# Side-chain replacements in a nanobody against a Rikenellaceae 4Fe-4S dicluster protein

Target, a 4Fe-4S dicluster domain-containing protein from Rikenellaceae (possibly a single domain of it): MSRKQTEFVKLVSRLCEACWECIPACPRQVIGRVIFPGHRHVVFRYADRCVGCGTCVQACRLHVFRWISQPQKPVR

Starting nanobody (VHH): QVQLVESGGGLVQAGGSLRLSCAASGSISSINVMGWYRQAPGKERELVAAINSYGNTRYADSVKGRFTISRDNAKNTVYLQMNSLKPEDTAVYYCNFLNVRRYGYRYTLYDYWGKGTPVTVSS

Co-folded model of the target and the binder:
Amino acid sequence: MSRKQTEFVKLVSRLCEACWECIPACPRQVIGRVIFPGHRHVVFRYADRCVGCGTCVQACRLHVFRWISQPQKPVR
Amino acid sequence: QVQLVESGGGLVQAGGSLRLSCAASGSISSINVMGWYRQAPGKERELVAAINSYGNTRYADSVKGRFTISRDNAKNTVYLQMNSLKPEDTAVYYCNFLNVRRYGYRYTLYDYWGKGTPVTVSS
């Protein structure tokens, strides 16, 4: 089962070029892959594990992952 | 080595409140995510609450409206205010600090866990 968002981040699967670099970068193993004819992209396979670290947002140069809410200043 | 030290657990009657704290012993840099997990006997460890470096929070559905997570970055400390406690909240509570460091185009994960603090809610 796949989802297009967690509580913190959403993904835009059409921008994915299937480099898969974000999968090992996720510390809670939230991200899986879809591989079918005509469909090669990431999904949130375990969205309920997400803790909002933002590593996937930083890791993807194609901007597949985006914050659902714009980040404010870091908490002091 | 970094160690996380929880405090504030114990025995409380249903409807009561507890405040958990967790601080790092040792030198540790900025932390991406601080959180609390819990594990009741015979069950898997589950996320209770998390707070990231921007102040965004997530709560398990079972605790929303009753628990509040907060962090003090100057002290590298995370707190969990637990109100309206129920017997179902009985568990060992573990704090978790997650730091992700970028080295070039690789990421190293530093995932620190506390030893746990027991919370018992009597009816």

The site was mostly loops, including target E7, F8, C26 to R28, C50 to C53 and the tail from P71 to R76. Helical residues such as A25, D48, T55 and A59, and the strand residue W67, completed it. Numbering runs sequentially along each chain, with no antibody scheme.

Every structure and outcome here was computed, and none was measured in a lab. Each mutant was built on and compared with the baseline, the best design up to that point.

## 1. R58I and Y107W

Once R58I and Y107W were adopted, the binder was predicted to hold the target more loosely. In CDR2, R58 had lain against target E7, F8 and D48 and hydrogen-bonded to the backbone of D48 and C50. Isoleucine, which has no side-chain donor, kept only E7 and F8. In CDR3, W107 added target A25 and Q58 to the tyrosine's contacts with T55 and A59. The lost hydrogen bonds may have outweighed this extra packing.

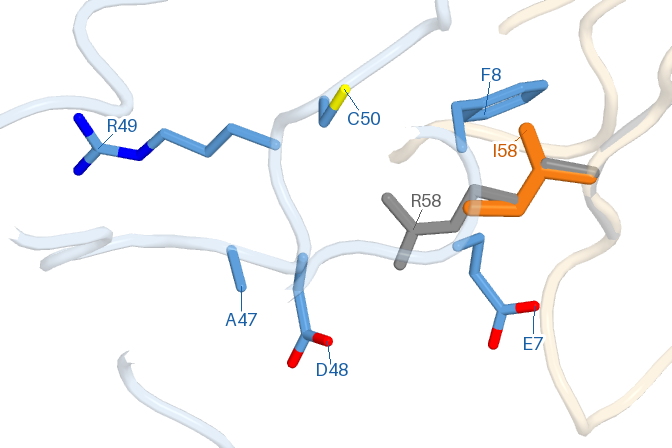
R58I near target E7, F8, D48 and C50, with the old side chain gray, the new one orange and target residues blue. The close-ups each come from a single predicted structure, whose polar contacts are dashed; the text counts only contacts that most of the models share.

## 2. N52L and R58S

Against the target, the N52L/R58S form performed far worse than the baseline in the prediction, and no reliable pose emerged. Binder N52, in CDR2, had hydrogen-bonded to the backbone of target G52. Leucine cannot make that bond, and serine is probably too short to reach arginine's partners. Either replacement could have been responsible.

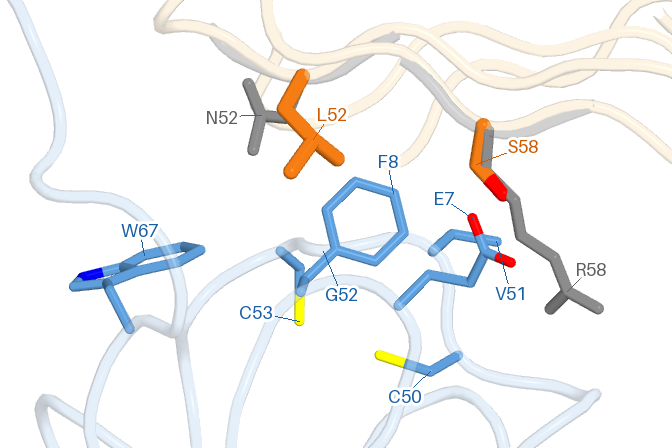
N52L and R58S, overlaid on the baseline pose, near target F8, C50 and G52.

## 3. V33Y

With V33Y in place, predicted binding fell sharply. The CDR1 valine had rested against target V51 and C53, whereas the mutant could not be docked with confidence. A small hydrophobic side chain suited this patch, and the tyrosine ring probably had no room.

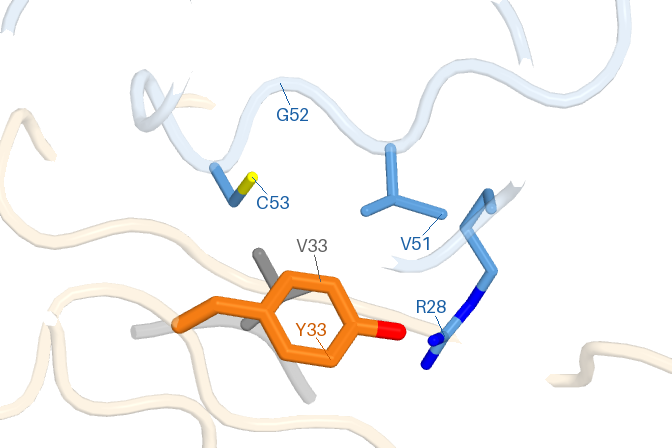
V33Y near target V51, G52 and C53.

## 4. N52G and G55V

Once N52G and G55V were introduced, modelled binding was much looser, with no trustworthy pose. Glycine removed the side chain that bonded to target G52. Binder G55 had only grazed target V75, but a branched valine there may have strained the CDR2 turn. The two effects could not be separated.

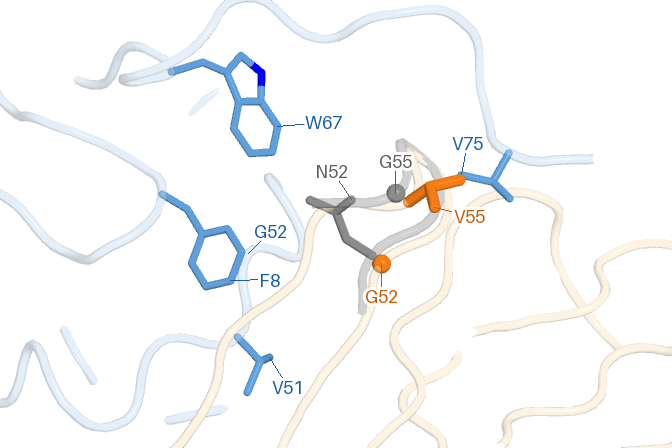
N52G and G55V, overlaid on the baseline pose, near target G52, W67 and V75.

## 5. N52R and Y54F

The N52R/Y54F form was predicted to perform on a par with the baseline and was not kept. Binder R52 preserved the hydrogen bond to target G52 and added packing there and on F8 and W67. CDR2's Y54 had lain on target W67, P71 and P74, but phenylalanine found no lasting contact.

Elsewhere, binder R58 traded packing on target E7 for a salt bridge and lost its bond to C50, while binder L98 gained target R28. Gains and losses may have cancelled.

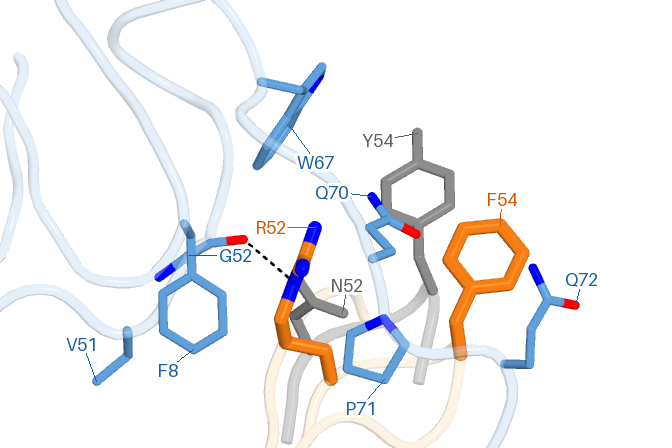
N52R and Y54F near target F8, G52, W67 and P71.

## 6. T57S

With T57S in place, computed binding stayed level, and the baseline stood. Threonine and serine both only brushed target F8, so the missing methyl group of this CDR2 residue seemed to matter little.

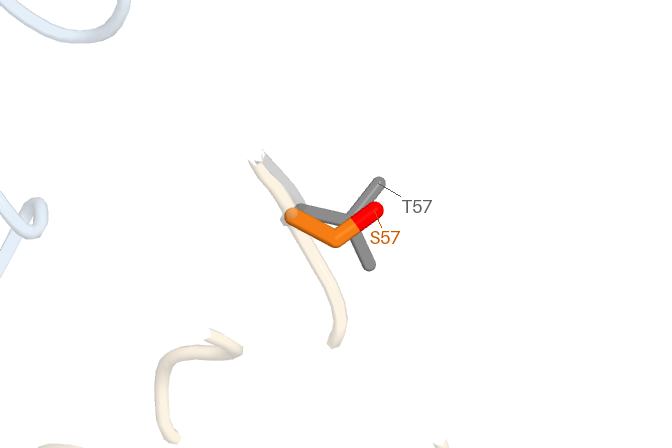
T57S, with no target residue close enough to be drawn.

## 7. N52F and D111L

Once N52F and D111L were adopted, the binder was expected to bind far more loosely, and its placement became uncertain. Phenylalanine could not hydrogen-bond to target G52. In CDR3, leucine removed the charge behind D111's salt bridge with target R28. Either loss might have been enough.

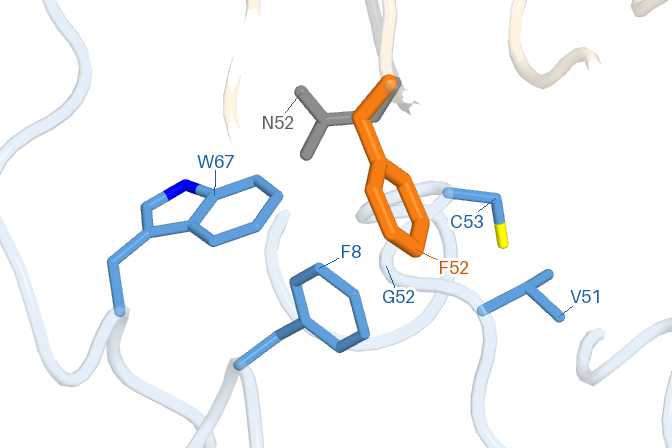
N52F, overlaid on the baseline pose, near target F8, G52 and W67.

## 8. V33Y and G55R

The V33Y/G55R form fared far worse than the baseline in the model, giving no dependable pose. V33Y alone had already done this, presumably by crowding target V51 and C53. Arginine at binder position 55, beside target V75, brought no rescue, and its own effect remained unknown.

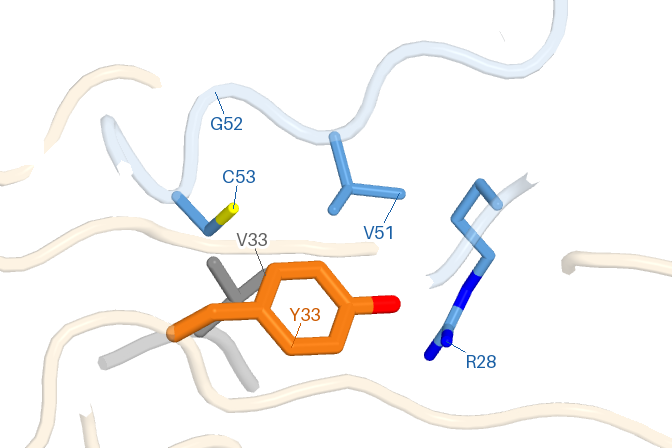
V33Y near target R28, V51 and C53.

## 9. N52H

With N52H in place, predicted binding dropped steeply, and no convincing complex formed. Histidine can donate a hydrogen bond, but its rigid ring may not have reached the target G52 backbone at a suitable angle. Size alone was an unlikely cause, since the longer, flexible arginine had kept that bond in mutant 5.

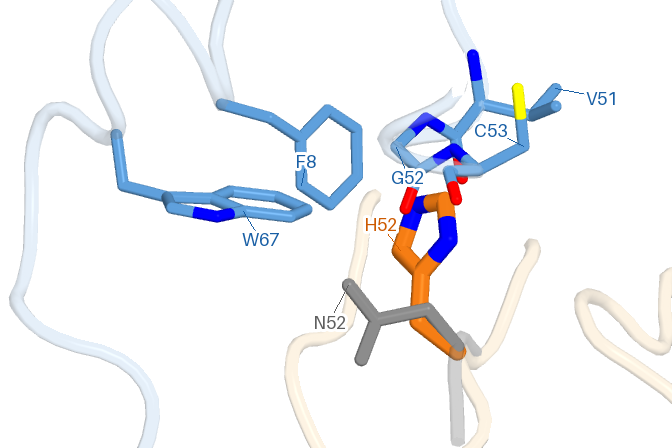
N52H, overlaid on the baseline pose, near target V51, G52 and C53.

## 10. N56D

Once N56D was introduced, the binder was predicted to bind as before, so the replacement was dropped. Asparagine and aspartate both sat against target F8. This CDR2 contact apparently did not depend on the amide and tolerated a negative charge.

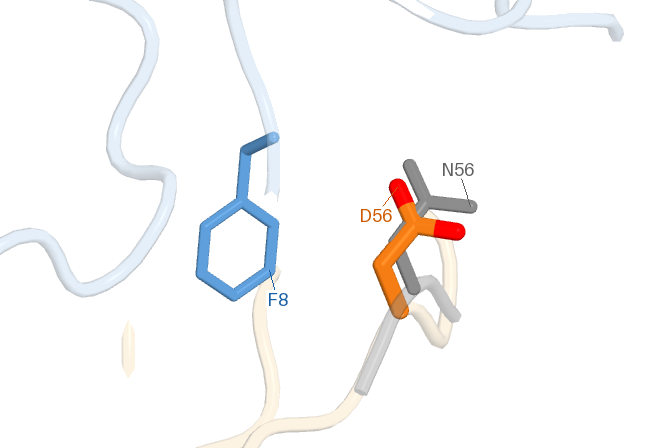
N56D beside target F8.

## 11. R58Q

Against the target, the R58Q form was computed to perform far worse than the baseline, with no reliable pose. Glutamine is polar but shorter than arginine and uncharged. It may have failed to reach the backbone of target D48 and C50, although that did not explain why the isoleucine of mutant 1 had still docked.

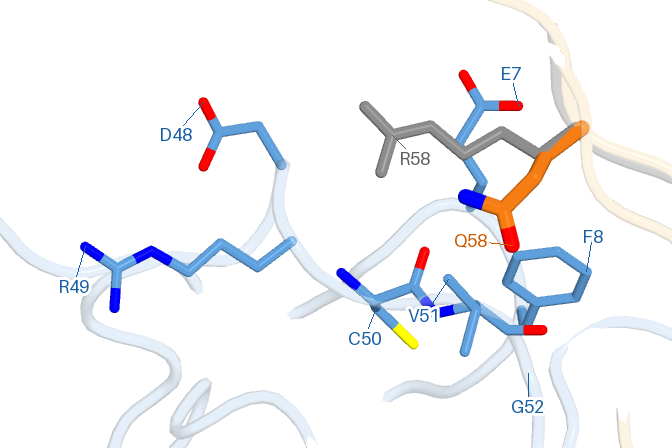
R58Q, overlaid on the baseline pose, near target E7, F8, D48 and C50.

## 12. N56W and R58W

With N56W and R58W in place, modelled binding fell a long way, and the pose was unresolved. Both original residues had touched target F8, so two indole rings may have overfilled the space around it. The arginine's backbone hydrogen bonds were probably forfeited too.

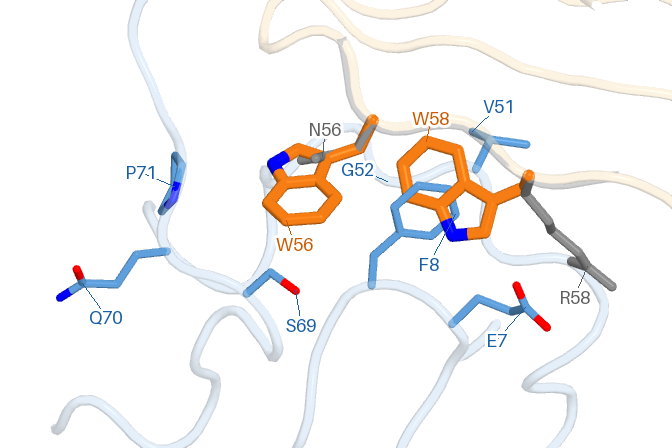
N56W and R58W, overlaid on the baseline pose, near target E7, F8 and V51.

## 13. A50Y

Once A50Y was adopted, predicted binding was far looser, and the binder could not be placed with confidence. The CDR2 alanine had packed against target V51, as had binder V33 and L47. This closely surrounded spot probably could not accommodate a ring.

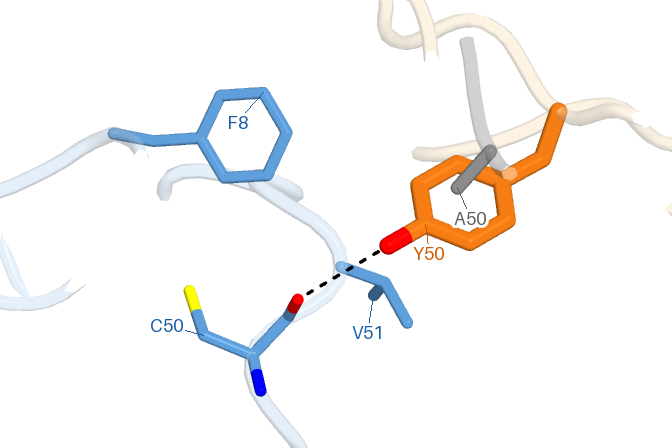
A50Y near target F8, C50 and V51.

## 14. N56A and T57S

The N56A/T57S form outperformed the baseline in the prediction and became the new baseline. Binder A56 still lay against target F8, and S57 still only skimmed it. Because T57S alone had been neutral, N56A was the likelier source of the gain. A methyl group may suit the phenyl ring better than a polar amide, though the contacts here showed no difference.

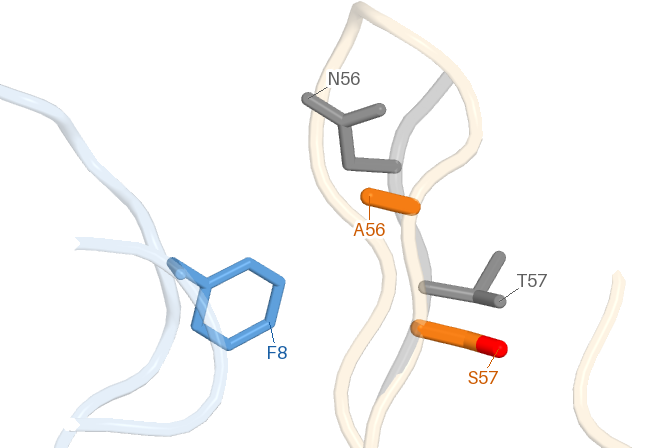
N56A and T57S beside target F8.

## 15. R58A

With R58A in place, computed binding fell sharply, leaving no credible pose. In this baseline, the arginine had packed against target E7, F8 and D48 and bonded to the D48 backbone. Alanine offers neither that reach nor a side-chain donor, and this design apparently depended on what arginine supplied.

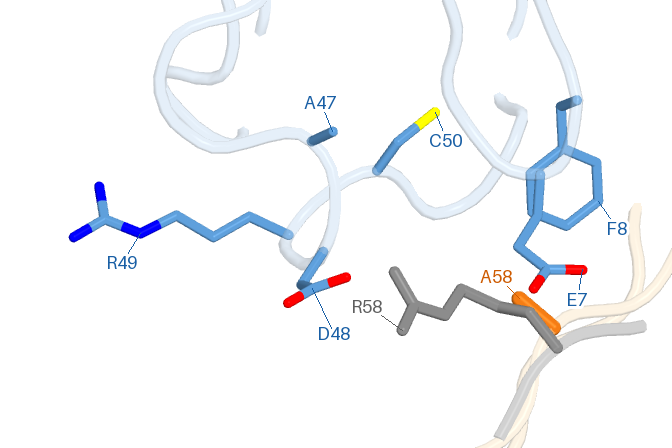
R58A near target E7, F8, D48 and C50.

## 16. Y54M and D111G

Once Y54M and D111G were introduced, the binder was expected to hold the target far more loosely, with no well-defined pose. Methionine removed the flat ring lying on target P71, K73 and P74, and glycine removed the salt bridge to target R28. As in mutant 7, the second replacement obscured how much D111 itself mattered.

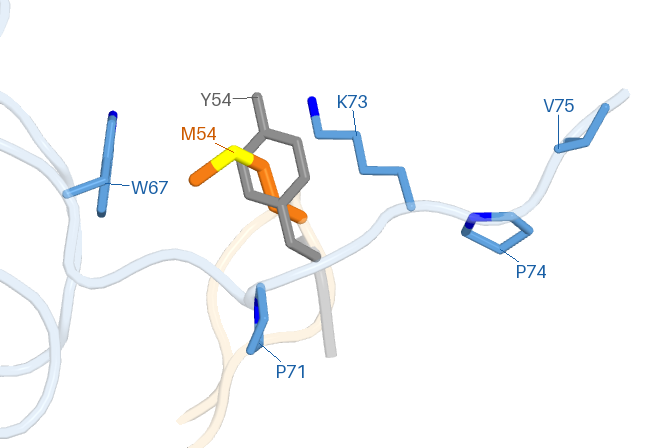
Y54M near target W67, P71, K73 and P74.

## 17. S53R

Against the target, the S53R form was predicted to do better than the baseline, and it was carried forward. This CDR2 position kept its hydrogen bond to target V75, which joined the two backbones and needed no particular side chain. The new contacts appeared elsewhere: binder N32 packed against target C53 and bonded to its backbone, and binder Y54 regained target W67. Arginine may have helped indirectly by settling the loops.

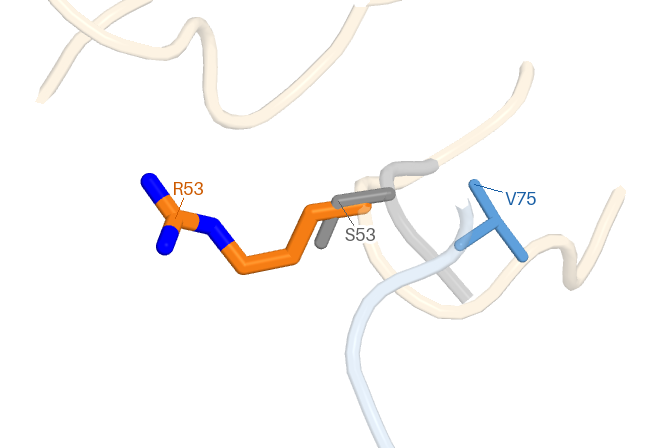
S53R beside target V75.

## 18. R58A and L109F

With R58A and L109F in place, predicted binding rose, and both entered the baseline. Binder A58 kept target E7 and F8 but lost the contacts with D48 and C50. In CDR3, L109 had touched only target P27, whereas phenylalanine spread across A25, C26 and P27. Binder Y107 also gained target A25.

R58A had been very costly in mutant 15. The broader CDR3 packing, the R53 now present, or both may have made the arginine dispensable, but L109F was never tested alone.

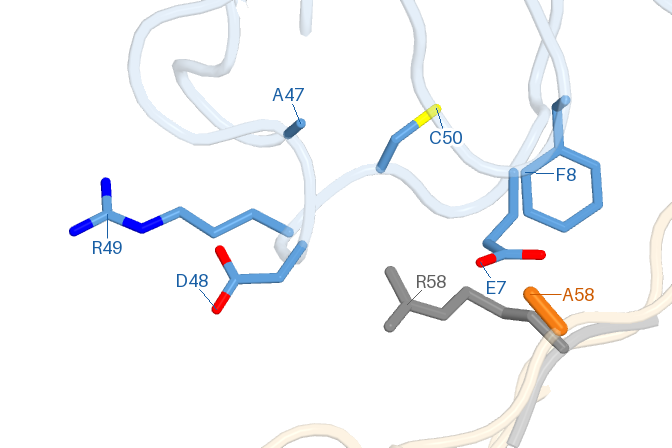
R58A near target E7, F8, D48 and C50.

## 19. S57T

Once S57T was adopted, modelled binding remained as before, so serine was retained. Either residue made only glancing contact with target F8. This agreed with mutant 6 and supported N56A as the useful replacement in mutant 14.

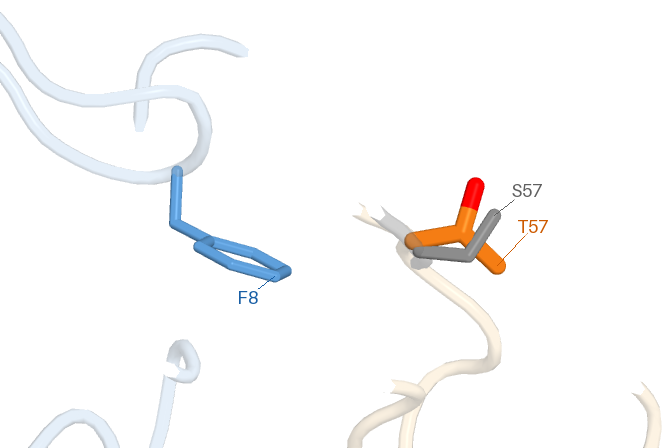
S57T beside target F8.

## The resulting design

Mutant 18 was the best design overall, carrying S53R, N56A, T57S, R58A and L109F. It was predicted to bind far better than the starting nanobody, with a confidently modelled interface.

Its sequence: QVQLVESGGGLVQAGGSLRLSCAASGSISSINVMGWYRQAPGKERELVAAINRYGASAYADSVKGRFTISRDNAKNTVYLQMNSLKPEDTAVYYCNFLNVRRYGYRYTFYDYWGKGTPVTVSS

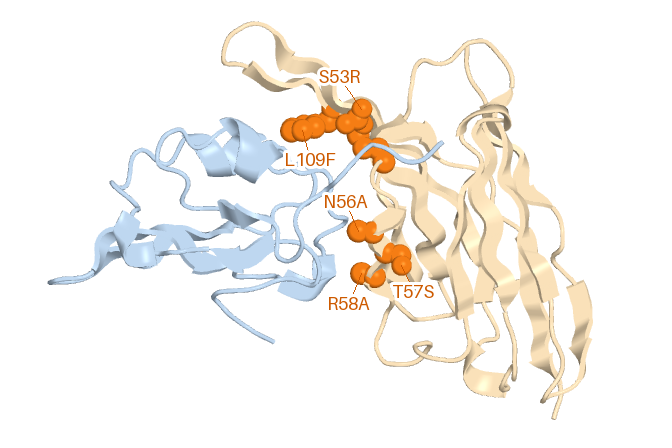
The whole final complex, with the target pale blue, the binder pale orange and the side chains that differ from the start shown as orange spheres.

## What this target wants from a binder

The predictions favored small side chains, V33 and A50, against target V51, and disfavored tyrosine at either position. At binder position 52, they favored a donor able to reach the target G52 backbone: asparagine, or arginine as tested with Y54F. Histidine there was best avoided. Beside target F8, alanine appeared preferable at binder position 56, while position 57 accepted serine or threonine.

Along the target's tail, the favored design had Y54 lying on P71, K73 and P74, and R53 paired with the V75 backbone. Binder Y107 and F109 spread aromatic rings over target A25 to P27, T55 and A59. Target R28 was held by hydrogen bonds from binder Y37 and N96 and a salt bridge from D111. That acid looked worth keeping, though it was only replaced alongside other residues.

Binder position 58 depended on context. The predictions favored arginine there until R53 and F109 were both present, when alanine was tolerated and framework K64 formed a salt bridge with target E7. They argued against giving up a polar anchor without added support elsewhere.